Biochemist: The target is a ThiS family protein from Rhodobacterales: MSDPVKVHLWSSLTRFTDGERVIEVEADTAGGVLKALKDAYPGLAPVLDAGVSVVIEDEMAPSLHTQVGAGAQVYLMQRLKGG

The starting minibinder is: GPPESALEAILKALRNAKKNSKAISKSQVEKVARTVKEAVRQPKGGGPPAQVQDFLEQLNRMLDRYEDEAKKDSHNSDFLDVLKKLKRIIKSFQ

Folding the sequences together gives this model.
Amino acid sequence: MSDPVKVHLWSSLTRFTDGERVIEVEADTAGGVLKALKDAYPGLAPVLDAGVSVVIEDEMAPSLHTQVGAGAQVYLMQRLKGG
Amino acid sequence: GPPESALEAILKALRNAKKNSKAISKSQVEKVARTVKEAVRQPKGGGPPAQVQDFLEQLNRMLDRYEDEAKKDSHNSDFLDVLKKLKRIIKSFQ
Repeated sequence: MSDPVKVHLWSSLTRFTDGERVIEVEADTAGGVLKALKDAYPGLAPVLDAGVSVVIEDEMAPSLHTQVGAGAQVYLMQRLKGG
Repeated sequence: GPPESALEAILKALRNAKKNSKAISKSQVEKVARTVKEAVRQPKGGGPPAQVQDFLEQLNRMLDRYEDEAKKDSHNSDFLDVLKKLKRIIKSFQ
């Protein structure tokens, strides 16, 4: 068994995940995390496709190719318009 | 943009504090405060909109996890102080 990546969603996304704030996925890149989320919860696709910042542990992923280690804590951060 | 700048400033302060086991400098505190202020800037009065509240709440959740992890190691008192200062900055905009 491999340790899943733990993905922390911001509050308003929980309307698409049946109230779950932390979603466990199997993935090895930032892009893979997003794909796994969209596969499991298709309602997330418009928000994730619009763009999010992906924080892996204590570093922001510079691209979707950024590696994600087993059991990593990942935070999705909403991009705020008007910045 | 400003939300990414705030996130980068917070993450840099955390990595620096963790690596050096040092209190955060006054200039880093001011940079974090400025970047958060720009990220949540509102053109009108009234409370922050829901998107801004979600952003700030997610930052707090991330810092809470870092704090919970740091408490497991007695060497982390300076890092815990940095976390408390960052959380106080974020709370001041909520």

Structural biologist: All structures and binding outcomes here are computed predictions, not experimental measurements.

Biochemist: With the starting binder as the baseline, what does Leu7Ile/Arg15Met do?

Structural biologist: It is predicted to be strongly deleterious, with no reliable bound structure. In the baseline's first helix, Leu7 rests against target Val55, Met60 and Met77, while Arg15 hydrogen-bonds to the target's Asp58 backbone. Isoleucine may fit that hydrophobic patch poorly, and methionine's side chain cannot donate the bond.

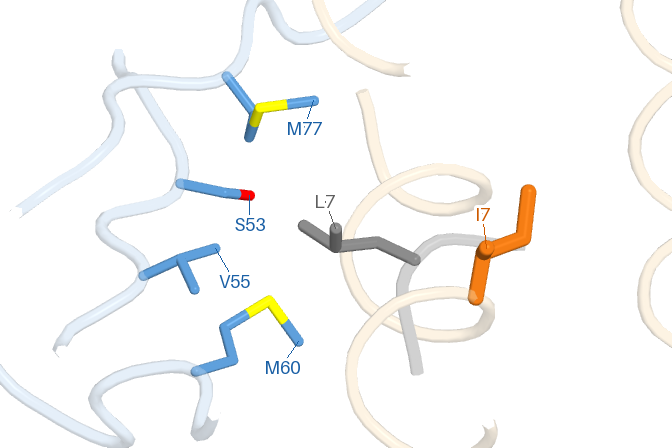
Leu7Ile is overlaid on the baseline pose, old side chain gray and new orange, with target Val55, Met60 and Met77 in blue. Throughout, dashed lines are the polar contacts of just the one model drawn; only those that persist from model to model count as bonds in the text.

Biochemist: What about Glu4Gln/Leu11Arg?

Structural biologist: This variant is predicted to bind far more weakly, and its placement is uncertain. Glutamine cannot keep Glu4's salt bridge to target Arg79, and arginine puts a charge where Leu11 covers target Val55 and Met60. Either could be responsible.

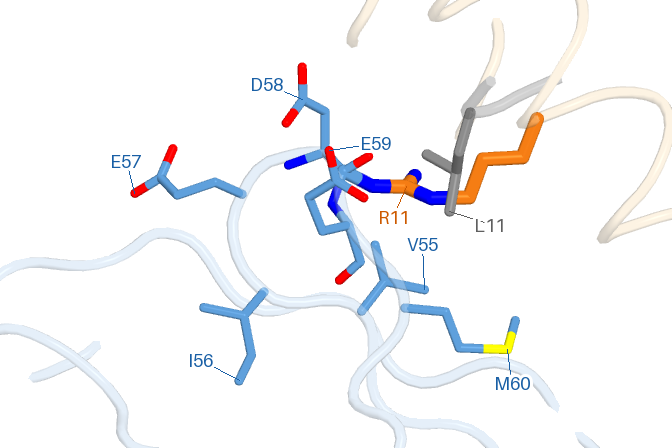
Leu11Arg is shown with target Val55, Asp58, Glu59 and Met60.

Biochemist: And Leu7Tyr/Glu8Lys/Ala39Lys?

Structural biologist: Those edits are expected to hurt badly, leaving no dependable pose. Binder Leu7 and Glu8 both contact target Met60, while Ala39, in the second helix, grazes target Leu80. A bulky ring and two lysines may suit these nonpolar surroundings poorly.

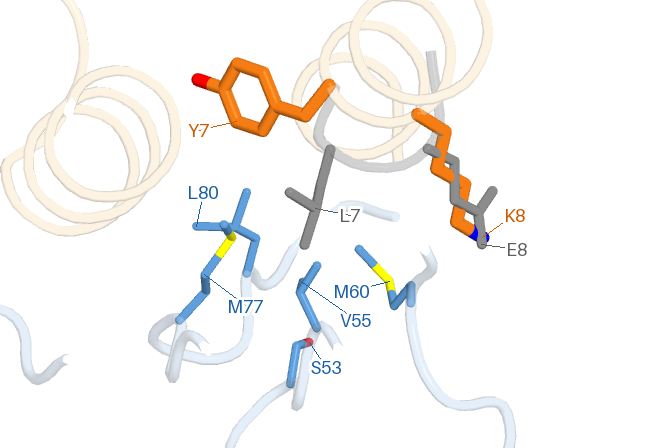
Leu7Tyr/Glu8Lys appears beside target Val55, Met60, Met77 and Leu80.

Biochemist: How does Pro2Ile/Asp54Glu fare?

Structural biologist: It is predicted to be neutral, so the baseline stays. In the third helix, Glu54 keeps aspartate's contacts with target Trp10 and Ser12 and adds hydrogen bonds to target Ser11 and Gln78. Ile2 loses a faint contact with target Gly83. The extra bonds bring no evident net gain.

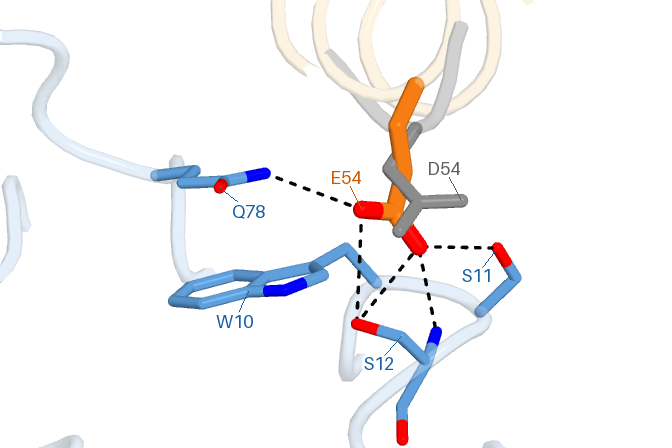
Asp54Glu is shown with target Trp10, Ser11, Ser12 and Gln78.

Biochemist: What happens with Leu11Gln/Leu59Ile?

Structural biologist: Predicted binding is much weaker, with no trustworthy complex. Glutamine brings a polar group to Leu11's place against target Val55, and isoleucine reshapes the side chain meeting target Met77. Both plausibly disturb hydrophobic packing.

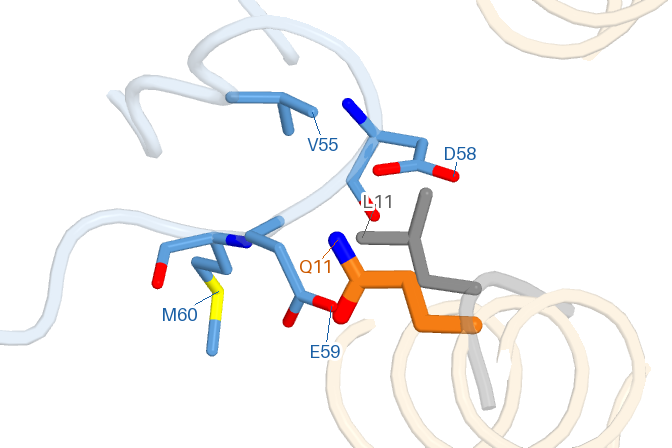
Leu11Gln appears with target Val55, Asp58, Glu59 and Met60.

Biochemist: And Lys31Arg/Val32Met?

Structural biologist: This pair is predicted to be beneficial and becomes the baseline. Neither second-helix position contacts the target steadily, before or after. Elsewhere, binder Leu7 leaves target Val55, binder Leu11 leaves target Glu59 and Met60, and binder Glu69 nears the like-charged target Glu57. These contacts don't explain the gain; an effect on the binder's own fold is possible.

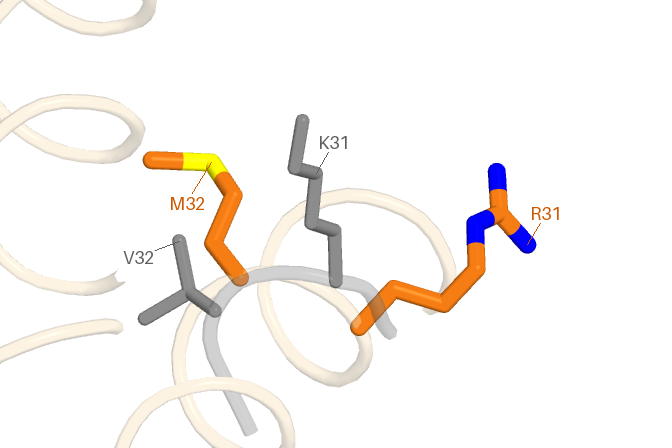
Lys31Arg/Val32Met is shown with no target residue close enough to draw.

Biochemist: What does Glu4Arg/Val52Glu do on that background?

Structural biologist: It is expected to make little difference and isn't kept. Arg4 gives up Glu4's hydrogen bond to the target's Leu80 backbone, while Glu52 settles against that leucine, which valine only brushes. The changes may offset each other.

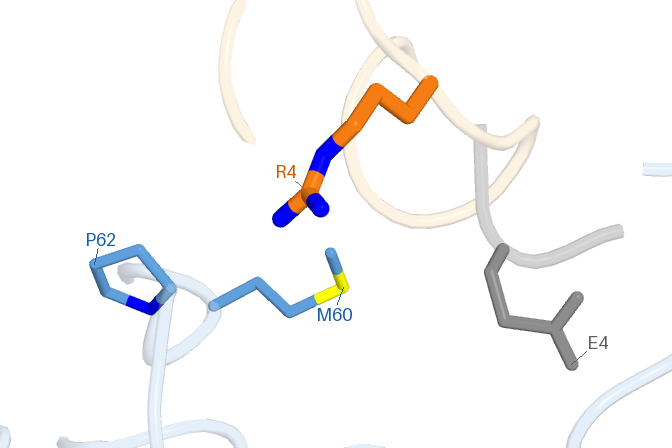
Glu4Arg is shown near target Met60 and Pro62, with the baseline binder overlaid on the new pose.

Biochemist: How about Asp54Pro/Phe55His/Arg65Val?

Structural biologist: That is predicted to be highly deleterious, and no convincing pose emerges. Proline removes the group bonding to target Ser12 and may distort the third helix. Histidine is more polar than Phe55, which lies on target Met77 and Leu80, and valine lacks Arg65's reach toward target Gln73 and Tyr75.

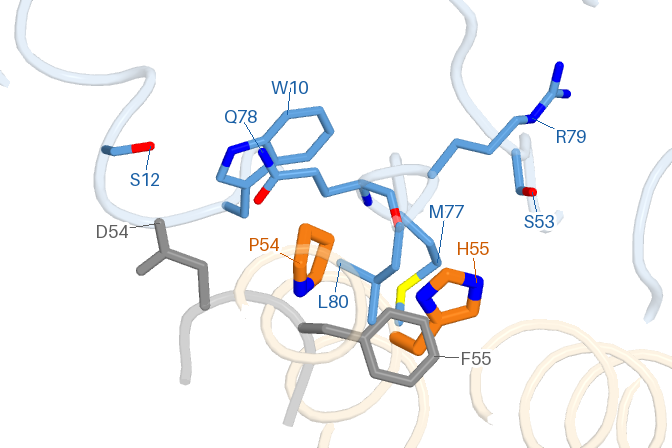
Asp54Pro/Phe55His is overlaid on the baseline pose beside target Trp10, Ser12, Met77 and Leu80.

Biochemist: And Glu4Leu/Leu11Ser/Arg61Met?

Structural biologist: Expect it to hurt considerably. The binder shifts: position 11 trades target Val55 and Asp58 for Met77, position 61 trades target Arg21 for Trp10, and position 4 loses its backbone bond. Any relief from separating the two arginines seems outweighed.

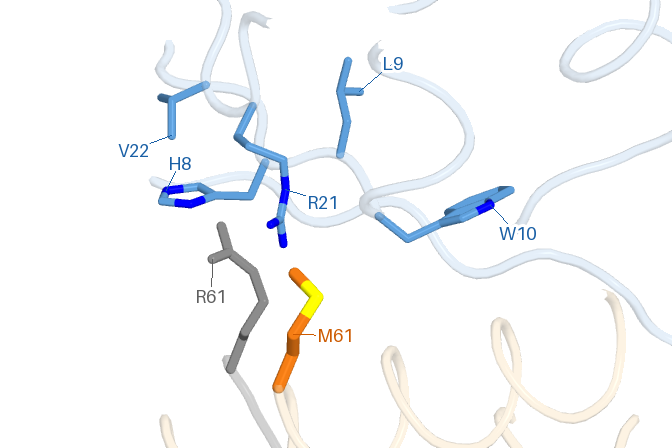
Arg61Met appears with target His8, Trp10 and Arg21.

Biochemist: What comes of Glu4Asp/Phe55Tyr/Gln58Arg?

Structural biologist: Far weaker binding is predicted, without a reliable placement. Binder Gln58 hydrogen-bonds to the backbone of target His8 and Leu76. Its amide both donates and accepts, whereas the longer arginine only donates. That could matter, though the other edits may contribute.

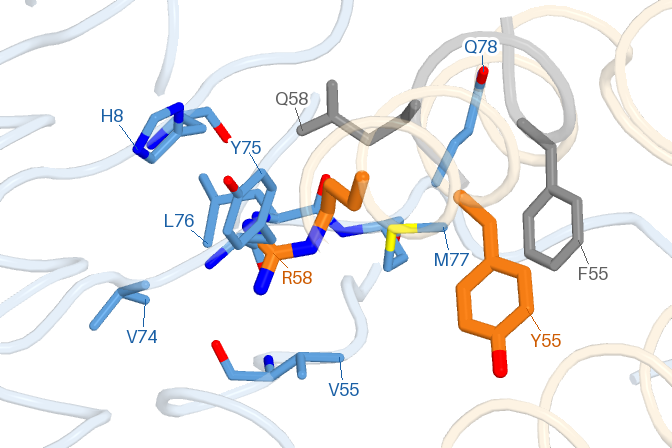
Phe55Tyr/Gln58Arg is overlaid on the baseline pose near target His8, Leu76 and Met77.

Biochemist: What about Glu4Trp/Asp54Ile/Met62Leu?

Structural biologist: This variant is predicted to be very deleterious, its pose unresolved. It removes the carboxylates bonding to target Leu80 and Ser12, and branched leucine may not follow flexible Met62 onto target Val55 and Tyr75.

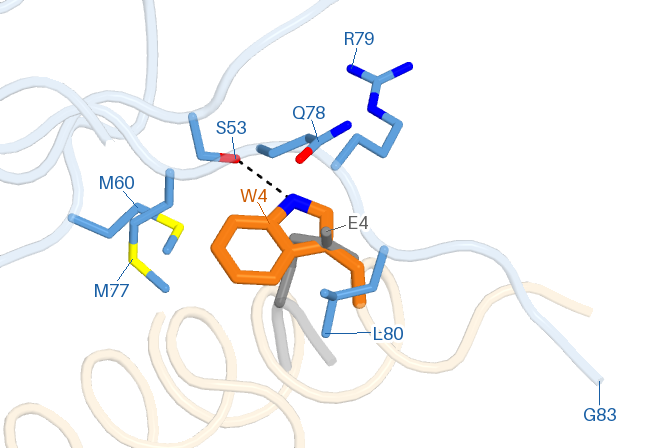
Glu4Trp is shown with target Met60, Arg79 and Leu80.

Biochemist: And Pro2Leu/Leu11Met?

Structural biologist: It is predicted to bind much more weakly. Met11 keeps target Asp58 but loses Val55, while Leu2 sits more firmly against target Gly83. Leucine's shape may matter at 11, but such modest changes don't fully explain the drop.

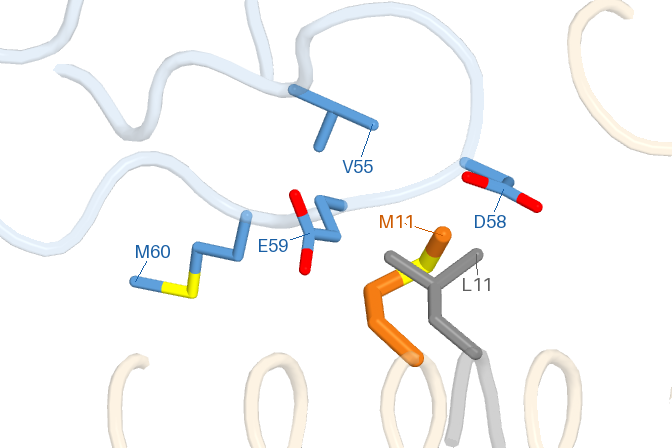
Leu11Met appears beside target Val55, Asp58, Glu59 and Met60.

Biochemist: How does Phe55Tyr/Gln58Thr/Arg65Asn do?

Structural biologist: These edits are expected to hurt greatly. Tyr55 still covers target Met77 and Leu80, and Asn65 hydrogen-bonds to target Tyr75, though it misses Gln73. Thr58 keeps only target Met77, losing Trp10 and the backbone bonds, so its shorter reach is a likely cause.

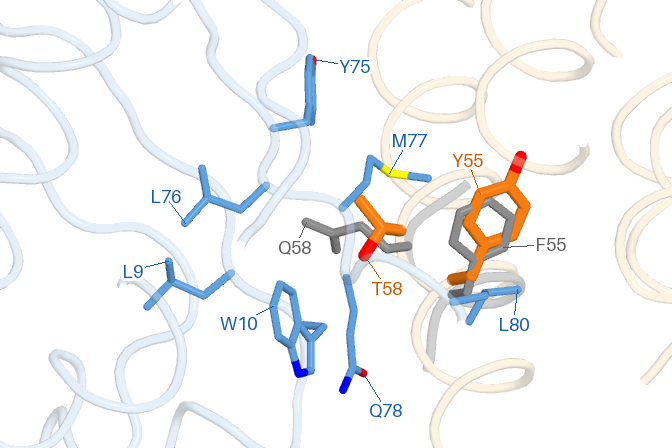
Phe55Tyr/Gln58Thr is shown with target Trp10, Leu76, Met77 and Leu80.

Biochemist: What does Glu4Leu/Leu7Glu/Arg65Ala give?

Structural biologist: A large loss in predicted binding. Glu7 takes over Glu4's bond to the target's Leu80 backbone but abandons target Met77. Leu4 has no stable contact, Ala65 scarcely reaches target Tyr75, and binder Arg15 loses its backbone bond. Replacing one hydrogen bond apparently cannot cover those losses.

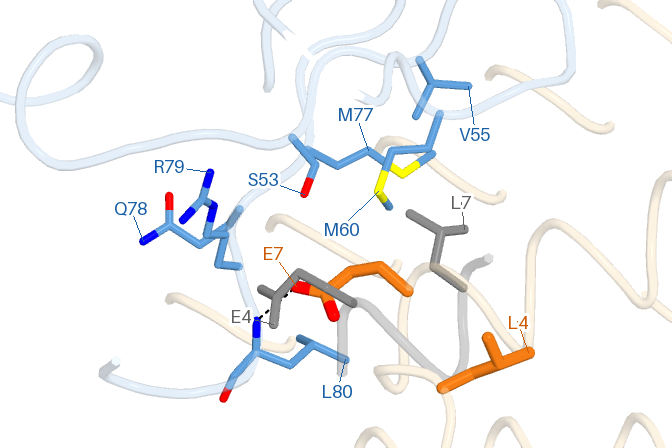
Glu4Leu/Leu7Glu appears with target Met60, Met77, Arg79 and Leu80.

Biochemist: And Leu7Met/Arg15Tyr?

Structural biologist: The pair is predicted to be severely deleterious, with no credible bound arrangement. Methionine stays hydrophobic but changes shape, while tyrosine removes the positive charge beside target Asp58 and Glu59, an acidic loop that probably favors arginine.

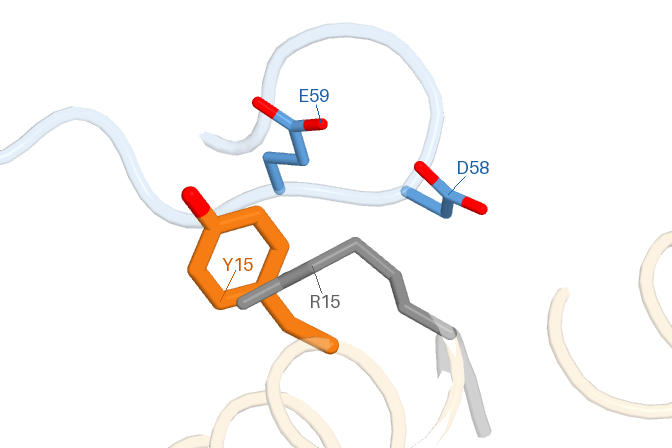
Arg15Tyr is shown beside target Asp58 and Glu59.

Biochemist: What about Glu4Asp/Leu7Phe?

Structural biologist: Binding is expected to be far weaker. Phe7 keeps target Met60 and Met77 and adds Val55, but the shorter Asp4 loses the backbone bond. Binder Leu11 and Tyr66 also lose packing against target Asp58 and Glu57, respectively, so the larger ring may disturb the fit along that loop.

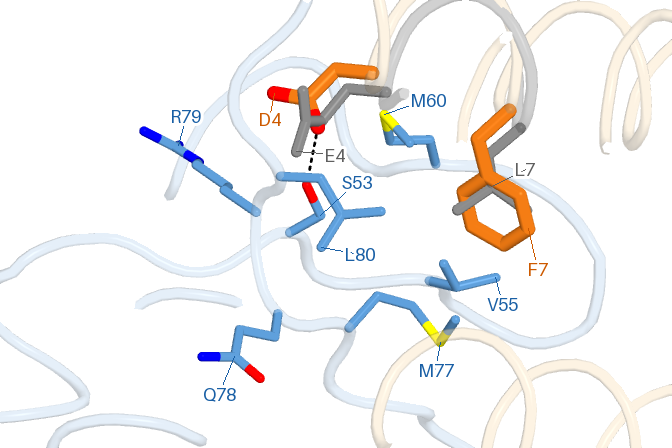
Glu4Asp/Leu7Phe appears with target Val55, Met60, Met77 and Leu80.

Biochemist: And Ala17Ile/Gln42Arg/Gln51Ala?

Structural biologist: This variant is predicted to bind more tightly and becomes the baseline. Positions 17, in the first helix, and 42, in a loop, make no steady target contact either way. Gln51 rests on target Gln78, whereas alanine only skims it and Leu80. Binder Met62 gains target Met77, and binder Arg65 gains target His8. The third helix may seat better, but no single edit can be credited.

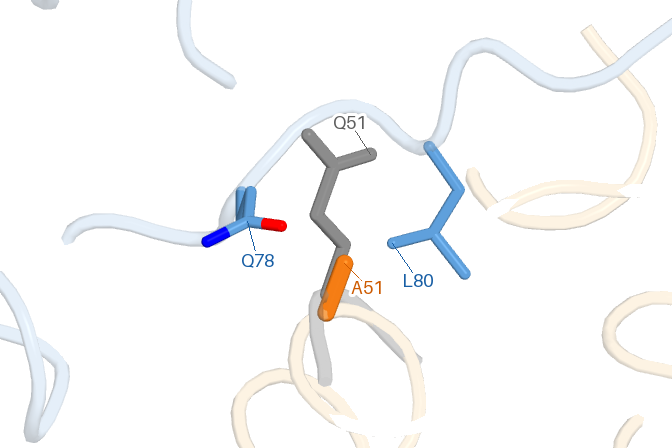
Gln51Ala is shown with target Gln78 and Leu80.

Biochemist: Which design is best overall?

Structural biologist: The one carrying Ala17Ile/Lys31Arg/Val32Met/Gln42Arg/Gln51Ala, predicted to bind far more tightly than the start: GPPESALEAILKALRNIKKNSKAISKSQVERMARTVKEAVRRPKGGGPPAAVQDFLEQLNRMLDRYEDEAKKDSHNSDFLDVLKKLKRIIKSFQ

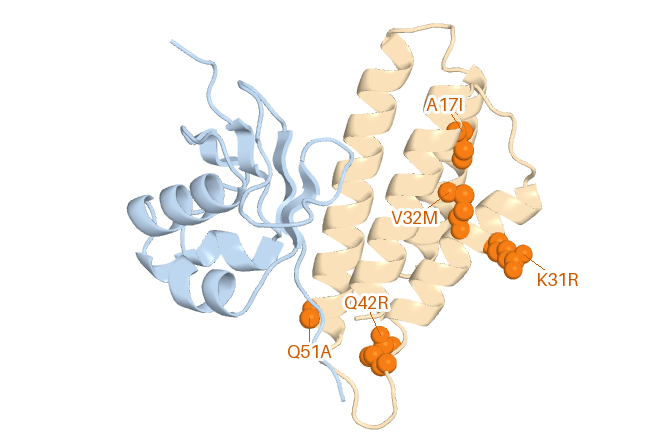
The whole final complex shows the target in pale blue and the binder in pale orange, with side chains that differ from the start as orange spheres.

Biochemist: So what does this target want from a binder?

Structural biologist: The predictions favor two helices laying hydrophobic side chains, binder Leu7, Leu11, Phe55 and Met62, over target Val55, Met60, Met77 and Leu80. Around these, they favor binder Gln58 bonding to target backbone, Arg15 and Tyr66 meeting the target's acidic loop, and a long Arg65 reaching target Tyr75. Either aspartate or glutamate appears to suit binder position 54, beside target Trp10 and Ser12.

They argue against reshaping those leucines or making them polar, and against replacing the binder's Arg15, Phe55, Gln58 or Arg65, although those edits always come with others, so individual blame is an inference. Extra contacts alone are no guarantee. The predicted gains come from preserving this central interface and editing at its edge or away from it.